The target was a T9SS type A sorting domain-containing protein from Bacteroidota, possibly a single domain of it, and the binder was an antibody Fv. All structures and binding outcomes here were computed, and none was measured.

Target: MLSPNPTGTYFLITKNEVDAEEYSVDIKDVSGRVILQTDNYTFGKLIDIRNVAQGIYLVVISKPNEVMFTQKLVITK

Starting design: VH: EVQLVESGGGLVQPGGSLRLSCVASGLSLDDFGMSWVRQAPGKGLEWVSAISDNRGNTYYSDSVKGRFTISRDSSMNTLYLQMDSLRVEDTAVYFCARENGVTITGGEDSPGVIDYWGQGTLVTVSS VL: QSVVTQPPSVSAAPGQKVTISCSGGSFNSVFSLVSWYQQLPGTAPKLLIYDANKRLSGIPDRFSGSKSGTSATLDITGLQTGDEADYYCGTLDLLEYSHVFGGGTKLTVL

In silico complex, binder last:
Amino acid sequence: MLSPNPTGTYFLITKNEVDAEEYSVDIKDVSGRVILQTDNYTFGKLIDIRNVAQGIYLVVISKPNEVMFTQKLVITK
Amino acid sequence: EVQLVESGGGLVQPGGSLRLSCVASGLSLDDFGMSWVRQAPGKGLEWVSAISDNRGNTYYSDSVKGRFTISRDSSMNTLYLQMDSLRVEDTAVYFCARENGVTITGGEDSPGVIDYWGQGTLVTVSS
Amino acid sequence: QSVVTQPPSVSAAPGQKVTISCSGGSFNSVFSLVSWYQQLPGTAPKLLIYDANKRLSGIPDRFSGSKSGTSATLDITGLQTGDEADYYCGTLDLLEYSHVFGGGTKLTVL
């Protein structure tokens, strides 16, 4: 079940070929400012966004000096 | 070893149909978004169509909407492009391409980066 | 309308640096991600740079990219004759599921 409606409280990130490695996750606003950051993220874990205002954001998932993925995040309250 | 092998190209008359296939090995097509990109002889690259990863939603460029249908068969690990009502301007090498990205719960589909390409198959639409 | 523009050709001598530009109105959106592709004669395109400045594993560091305002650039330093190819920028739109390619730039190494 991938549809946590009606929520602006939590989200998670998945990839079909997941690994158990740790990633950095940044949430950025439309100006590029990082508004929330977490290290030691593993795919499938919840990220708490209860204190993030509704809007459209970028999510950047990366490991240092290696892979990076960028995706949109839509928060509705 | 990842491979994408296109087939099904050939000579067809305007108004005709062709079905392109792209067989994947070394990856599961269900794990990735997939795209078709074409290149007319001596011209640049043009994105044609995509199917999103495990959601399977389909997307088309304006130039092919209503005429082309992308699909995949998970049991055969094969991507298809059904091309109907072909026109001379559809003449091109058609590449199968992988999109790599991540999924966020509750989010809409978004494209991944096209990070791997097959060798292409030539479609010629001519009388 | 999402139009992506590249110069049709560039040239430079071996060992020199070349810059290939790519511009589009959507580039000022943080949701428009730019990639660069190399297409050697008679071959399929190959990804070099994604998300404007991230080099794919195995790509030499003499290839680099950047994005500012409505334009993106690919820089190639230490030019080699094997770099002679067509180079395409491509954009993906995270908001609208779409990919748009520039018209391509032919690099000649003289």

Numbering runs sequentially along each chain. Binder residues are marked VH or VL, and unmarked residues belong to the target.

In the starting model, CDR-H3 lay along target residues 11 to 15, pairing backbones with L12 and T14 and reaching across to Q71. CDR-L1 rested against V30 and I56 to L58, while CDR-L2 and CDR-L3 followed the stretch from M68 to K72.

## Mutant 1: VL 94

Changing L to P at VL position 94 gave a mutant predicted to bind far more weakly. This CDR-L3 leucine had packed against Q71 and made a backbone hydrogen bond to K72. Proline lacks an amide hydrogen and restricts the loop, which may explain why no reliable pose emerged.

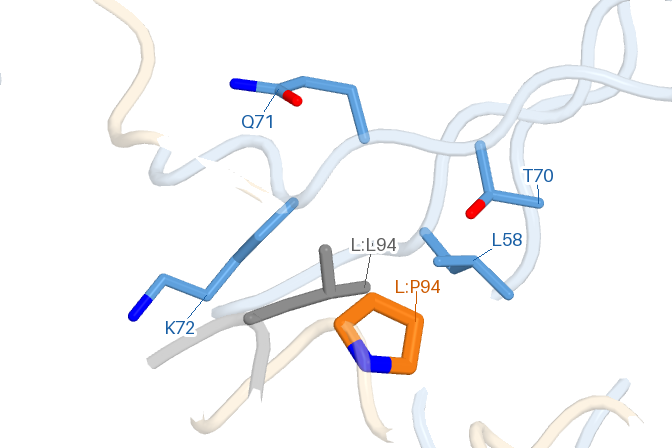
VL L94P near target L58, T70, Q71 and K72, with the old side chain gray, the new one orange and the target blue. Each close-up shows one of several predicted models, with close polar atoms joined by dashes; only those that persist from model to model count as bonds in the text.

## Mutant 2: VH 104

With I to V at VH position 104, in CDR-H3, the Fv was predicted to bind more tightly. Valine kept F11 and Q71 but no longer reached V59 or L73, and backbone hydrogen bonds from VH D30 to N16 and VL L95 to K72 disappeared. These losses do not explain the gain, though a smaller side chain may seat more easily. The change was carried forward.

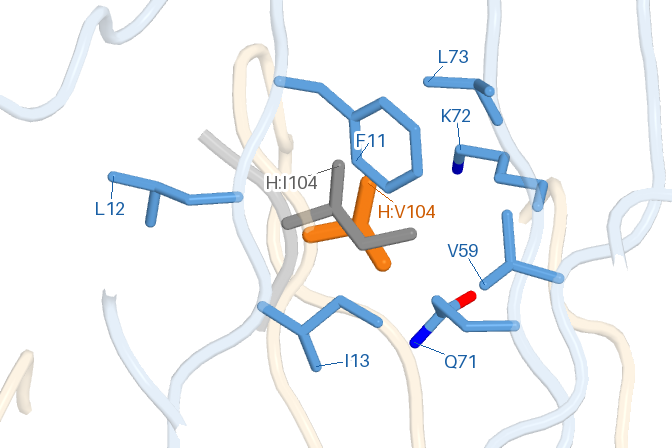
VH I104V among target F11, V59, Q71 and L73.

## Mutant 3: VL 31

F to G at VL position 31 was predicted to weaken binding greatly, and the complex could not be placed with confidence. The CDR-L1 ring had covered I56, Y57, L58 and K72. Glycine presumably left this largely hydrophobic patch bare.

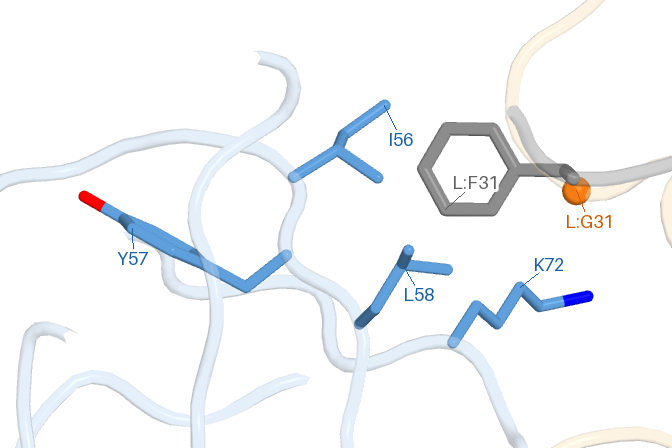
VL F31G laid onto the earlier pose, beside target I56, Y57, L58 and K72.

## Mutant 4: VH 30 and 102

D to W at VH position 30, together with V to Y at VH position 102, was predicted to bind far more weakly, with no dependable pose. VH D30 had only grazed N16, whereas VH V102 sat among I13, K15, F43, I61 and F69. Tyrosine may have crowded that pocket, but the two effects could not be separated.

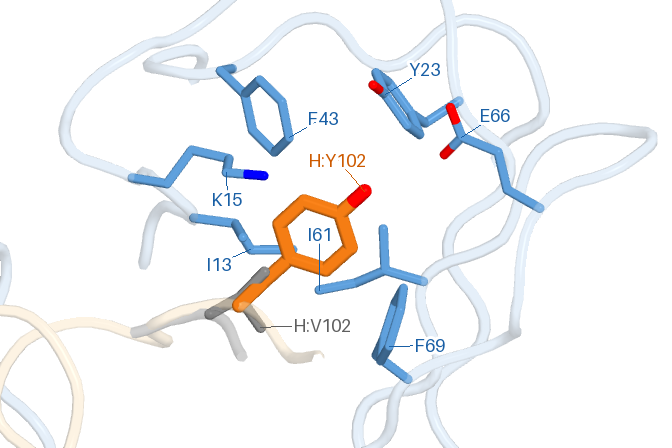
VH V102Y among target I13, K15, F43, I61 and F69.

## Mutant 5: VH 102

The single change V to L at VH position 102 also made predicted binding much weaker and left the pose uncertain. Leucine is hydrophobic like valine but longer and differently branched, suggesting that the pocket was sensitive to shape.

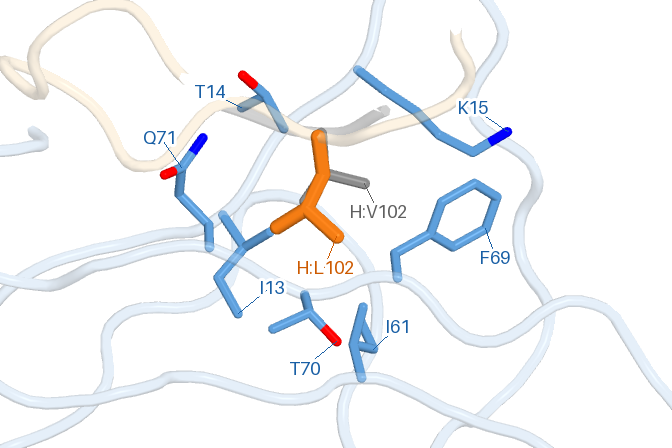
VH V102L near target I13, K15, I61 and F69.

## Mutant 6: VH 101

After G to K at VH position 101, the Fv was predicted to bind far more weakly and had no convincing placement. This CDR-H3 glycine had just brushed K15 and F69. Lysine may have lacked room, or been repelled by K15.

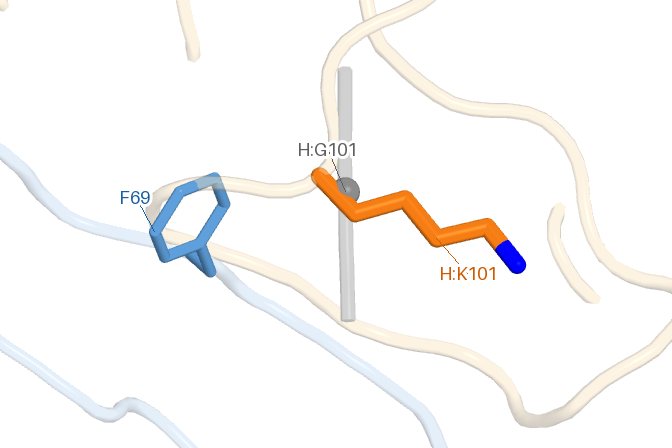
VH G101K laid onto the earlier pose, next to target F69.

## Mutant 7: VH 53 and 54

This mutant combined D to G at VH position 53 with N to D at VH position 54, and was predicted to bind more weakly. In CDR-H2, position 53 lost its hydrogen bond to N16, while position 54 still only skimmed that residue. Further off, VH N100 lost its bond to K15, VL Y50 its bond to M68, and VH V102 its packing on I61. Neither change could be blamed alone.

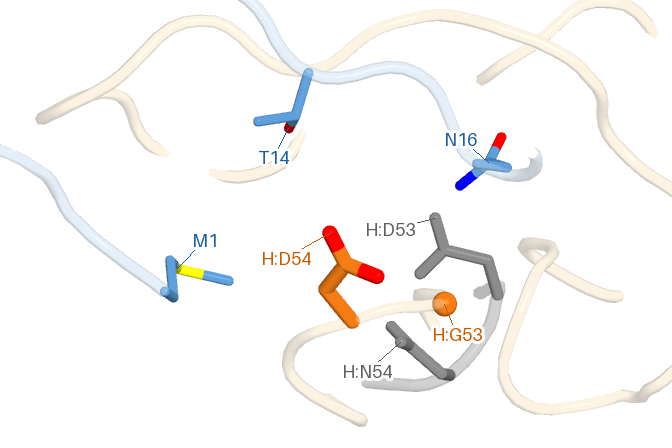
VH D53G and N54D near target T14 and N16.

## Mutant 8: VH 105

T to Y at VH position 105 lowered predicted affinity. Tyrosine kept the backbone pairing with L12 and packed against it, but lost threonine's side-chain hydrogen bond to the L12 backbone. VL D51 also let go of M68 and T70. A short hydroxyl side chain seemed better suited here.

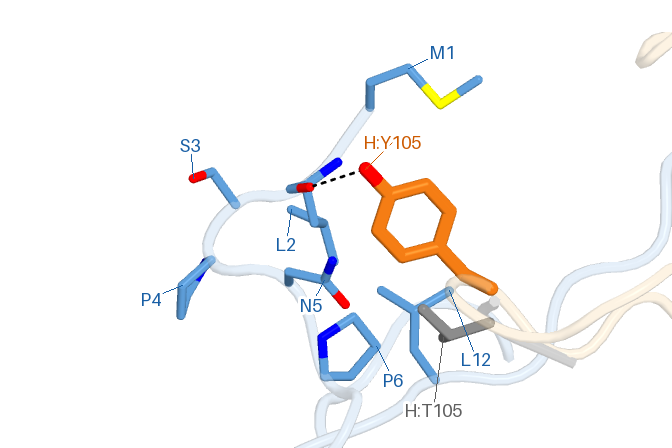
VH T105Y beside target P4, P6 and L12.

## Mutant 9: VH 103 and VL 31

T to I at VH position 103, paired with F to P at VL position 31, was predicted to bind much more weakly. VH T103 had paired backbones with T14, and VL F31 had covered the L58 patch. No trustworthy pose remained. Losing the ring could have been enough, as with glycine, but this mutant did not isolate it.

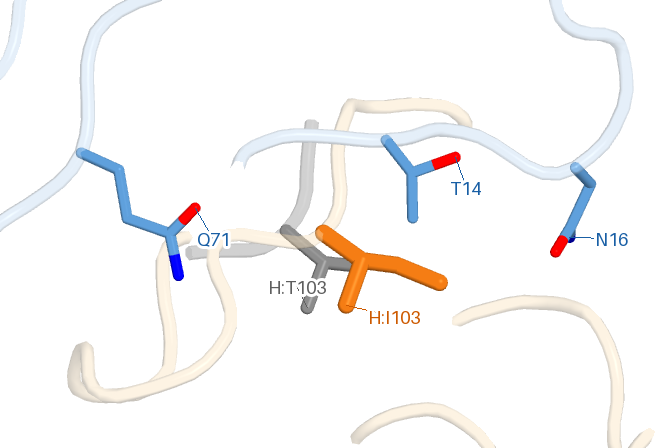
VH T103I near target T14, N16 and Q71.

## Mutant 10: VH 106

With G to L at VH position 106, the Fv was predicted to bind more weakly. Glycine had lightly touched P4, N5 and P6, and leucine packed on P6. The added contact did not account for the decline; CDR-H3 may have needed glycine's flexibility.

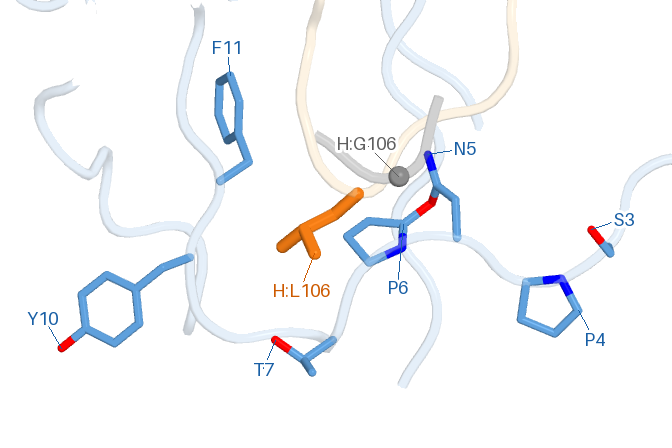
VH G106L against target P4, N5 and P6.

## Mutant 11: VH 102 and VL 51

V to L at VH position 102 returned alongside D to E at VL position 51, and the pair was predicted to bind more weakly than the best design so far. Leucine occupied the pocket, touching Q71 but missing F43. The CDR-L2 glutamate traded M68 for packing on F69 and T70 and added a bond to the T70 backbone. VH N100 and VL Y50 lost their hydrogen bonds to K15 and M68. The decline was milder than with leucine alone, so glutamate may have partly compensated.

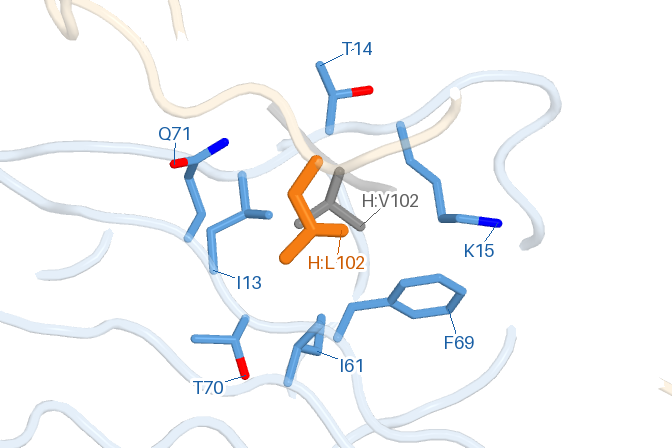
VH V102L among target I13, K15, I61, F69 and Q71.

## Mutant 12: VH 107 and 113

G to Q at VH position 107, with V to I at VH position 113, was predicted to bind more tightly. Neither CDR-H3 position had steadily touched the target, and the isoleucine still did not. Glutamine packed on L73 and V74 and hydrogen-bonded to the V74 backbone, while VH E108 gained a backbone bond to K72. That reach offered a plausible explanation, but neither change was tested alone. Both were kept.

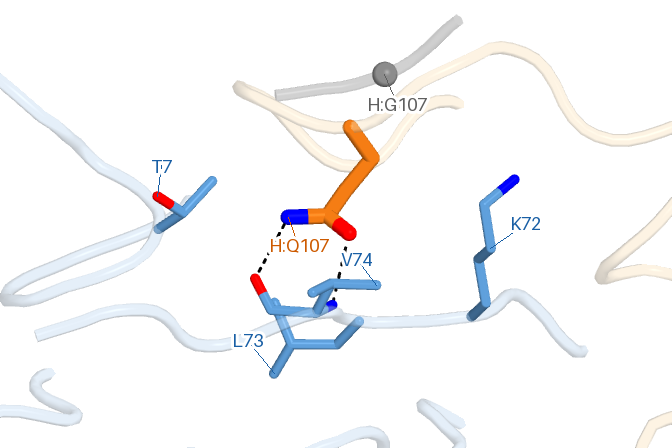
VH G107Q beside target K72, L73 and V74.

## Mutant 13: VL 94

L to E at VL position 94 was predicted to weaken binding sharply, leaving the pose unresolved. Leucine had packed on T70 and Q71 and bonded to K72 through its backbone. Glutamate retains the amide hydrogen that proline lacks, so the two results together suggested that leucine's nonpolar packing mattered.

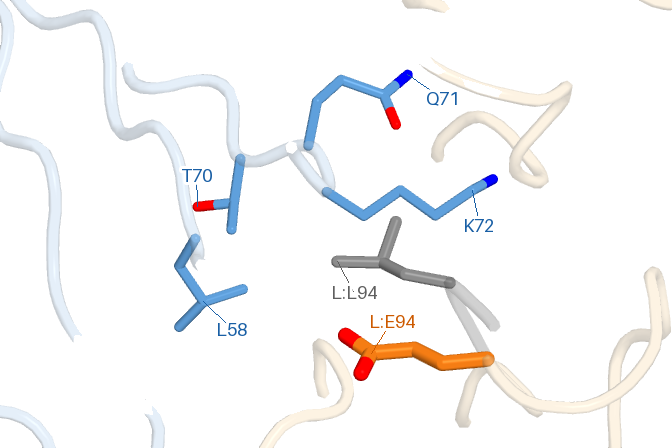
VL L94E laid onto the earlier pose, near target L58, T70, Q71 and K72.

## Mutant 14: VL 30

Changing V to G at VL position 30 gave much weaker predicted binding. Packing on the target's V30 and L58 vanished, and VL F31, VH E108 and VH S110 each lost a contact with K72. VH D31 gained a hydrogen bond to N16. The valine probably helped brace CDR-L1 on the hydrophobic patch.

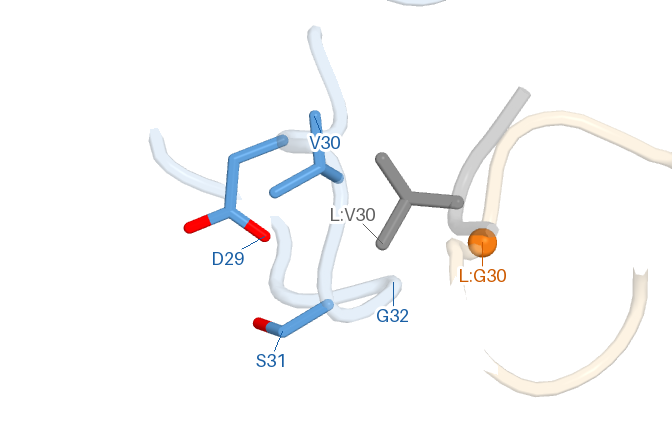
VL V30G near target D29, V30 and S31, with the old binder laid onto the new pose.

## Mutant 15: VH 103

On its own, T to I at VH position 103 was predicted to bind far more weakly, with no settled pose. Threonine's contact with T14 had been through the backbone, which isoleucine could also supply, so the contacts did not explain the result. Extra bulk or the missing hydroxyl may have disturbed the loop.

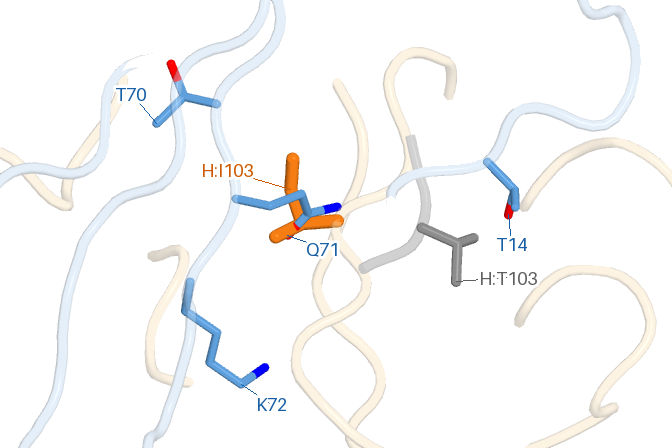
VH T103I laid onto the earlier pose, near target T14 and Q71.

## Mutant 16: VH 102

V to T at VH position 102 caused a large drop in predicted affinity, and no reliable complex was modelled. Threonine has nearly valine's shape but would put a hydroxyl among I13, F43, I61 and F69. Given the leucine and tyrosine results, the pocket appeared to select for both shape and nonpolar character.

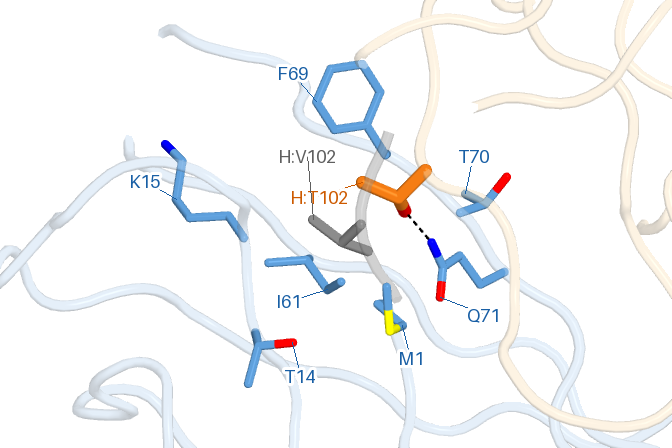
VH V102T near target K15, I61, F69 and Q71.

## Mutant 17: VL 92

With L to Q at VL position 92, the Fv was predicted to bind more tightly. Neither side chain at this CDR-L3 position steadily touched the target, but VH I113 now packed on F69. The effect was probably indirect, perhaps through how the loops settled together. The change was kept.

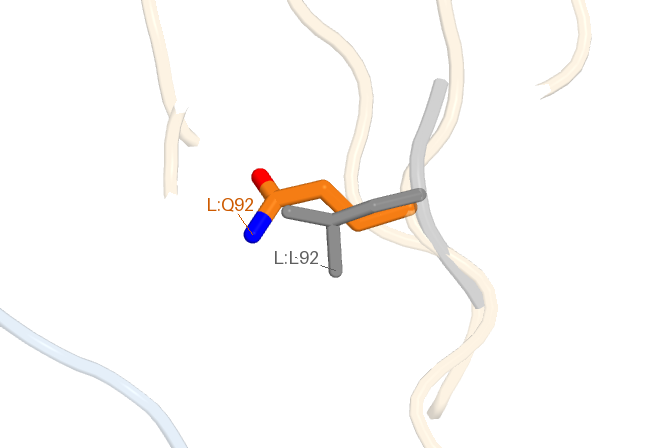
VL L92Q, with no target residue close enough to be drawn.

## What the target wants

Mutant 17 was the best design overall, carrying VH I104V, G107Q and V113I and VL L92Q. It had a confidently modelled interface and was predicted to bind far more tightly than the start.

Final design: VH: EVQLVESGGGLVQPGGSLRLSCVASGLSLDDFGMSWVRQAPGKGLEWVSAISDNRGNTYYSDSVKGRFTISRDSSMNTLYLQMDSLRVEDTAVYFCARENGVTVTGQEDSPGIIDYWGQGTLVTVSS VL: QSVVTQPPSVSAAPGQKVTISCSGGSFNSVFSLVSWYQQLPGTAPKLLIYDANKRLSGIPDRFSGSKSGTSATLDITGLQTGDEADYYCGTQDLLEYSHVFGGGTKLTVL

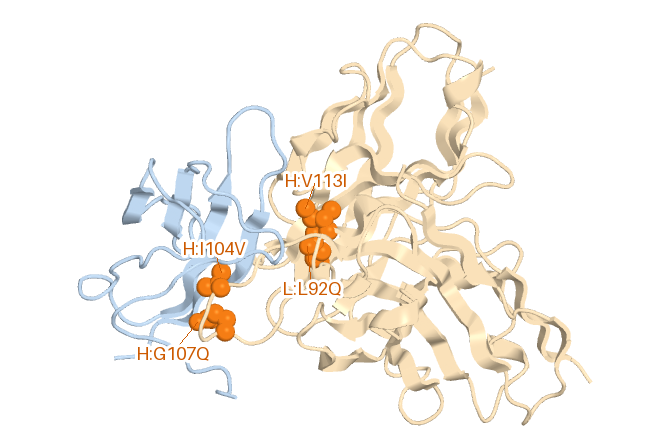
The final complex, with the target pale blue, the binder pale orange and side chains that differ from the start as orange spheres.

The predictions favored a CDR-H3 that pairs backbones with L12 and T14, using threonines at VH 103 and 105 flanked by glycines at VH 101 and 106. They favored valine at VH 102 for the pocket of I13, F43, I61 and F69, and valine over isoleucine at VH 104 beside F11. Glutamine at VH 107 reaching the V74 backbone, paired with isoleucine at VH 113, also fared well.

On VL, they favored hydrophobic cover: valine at 30 and phenylalanine at 31 over the L58 patch, and leucine at 94 against T70 and Q71. Glutamine was preferred at VL 92, away from direct contact.

The predictions argued against larger or polar residues at VH 102, added bulk elsewhere from VH 101 to 106, stripping the side chains at VL 30 and 31, and proline or glutamate at VL 94.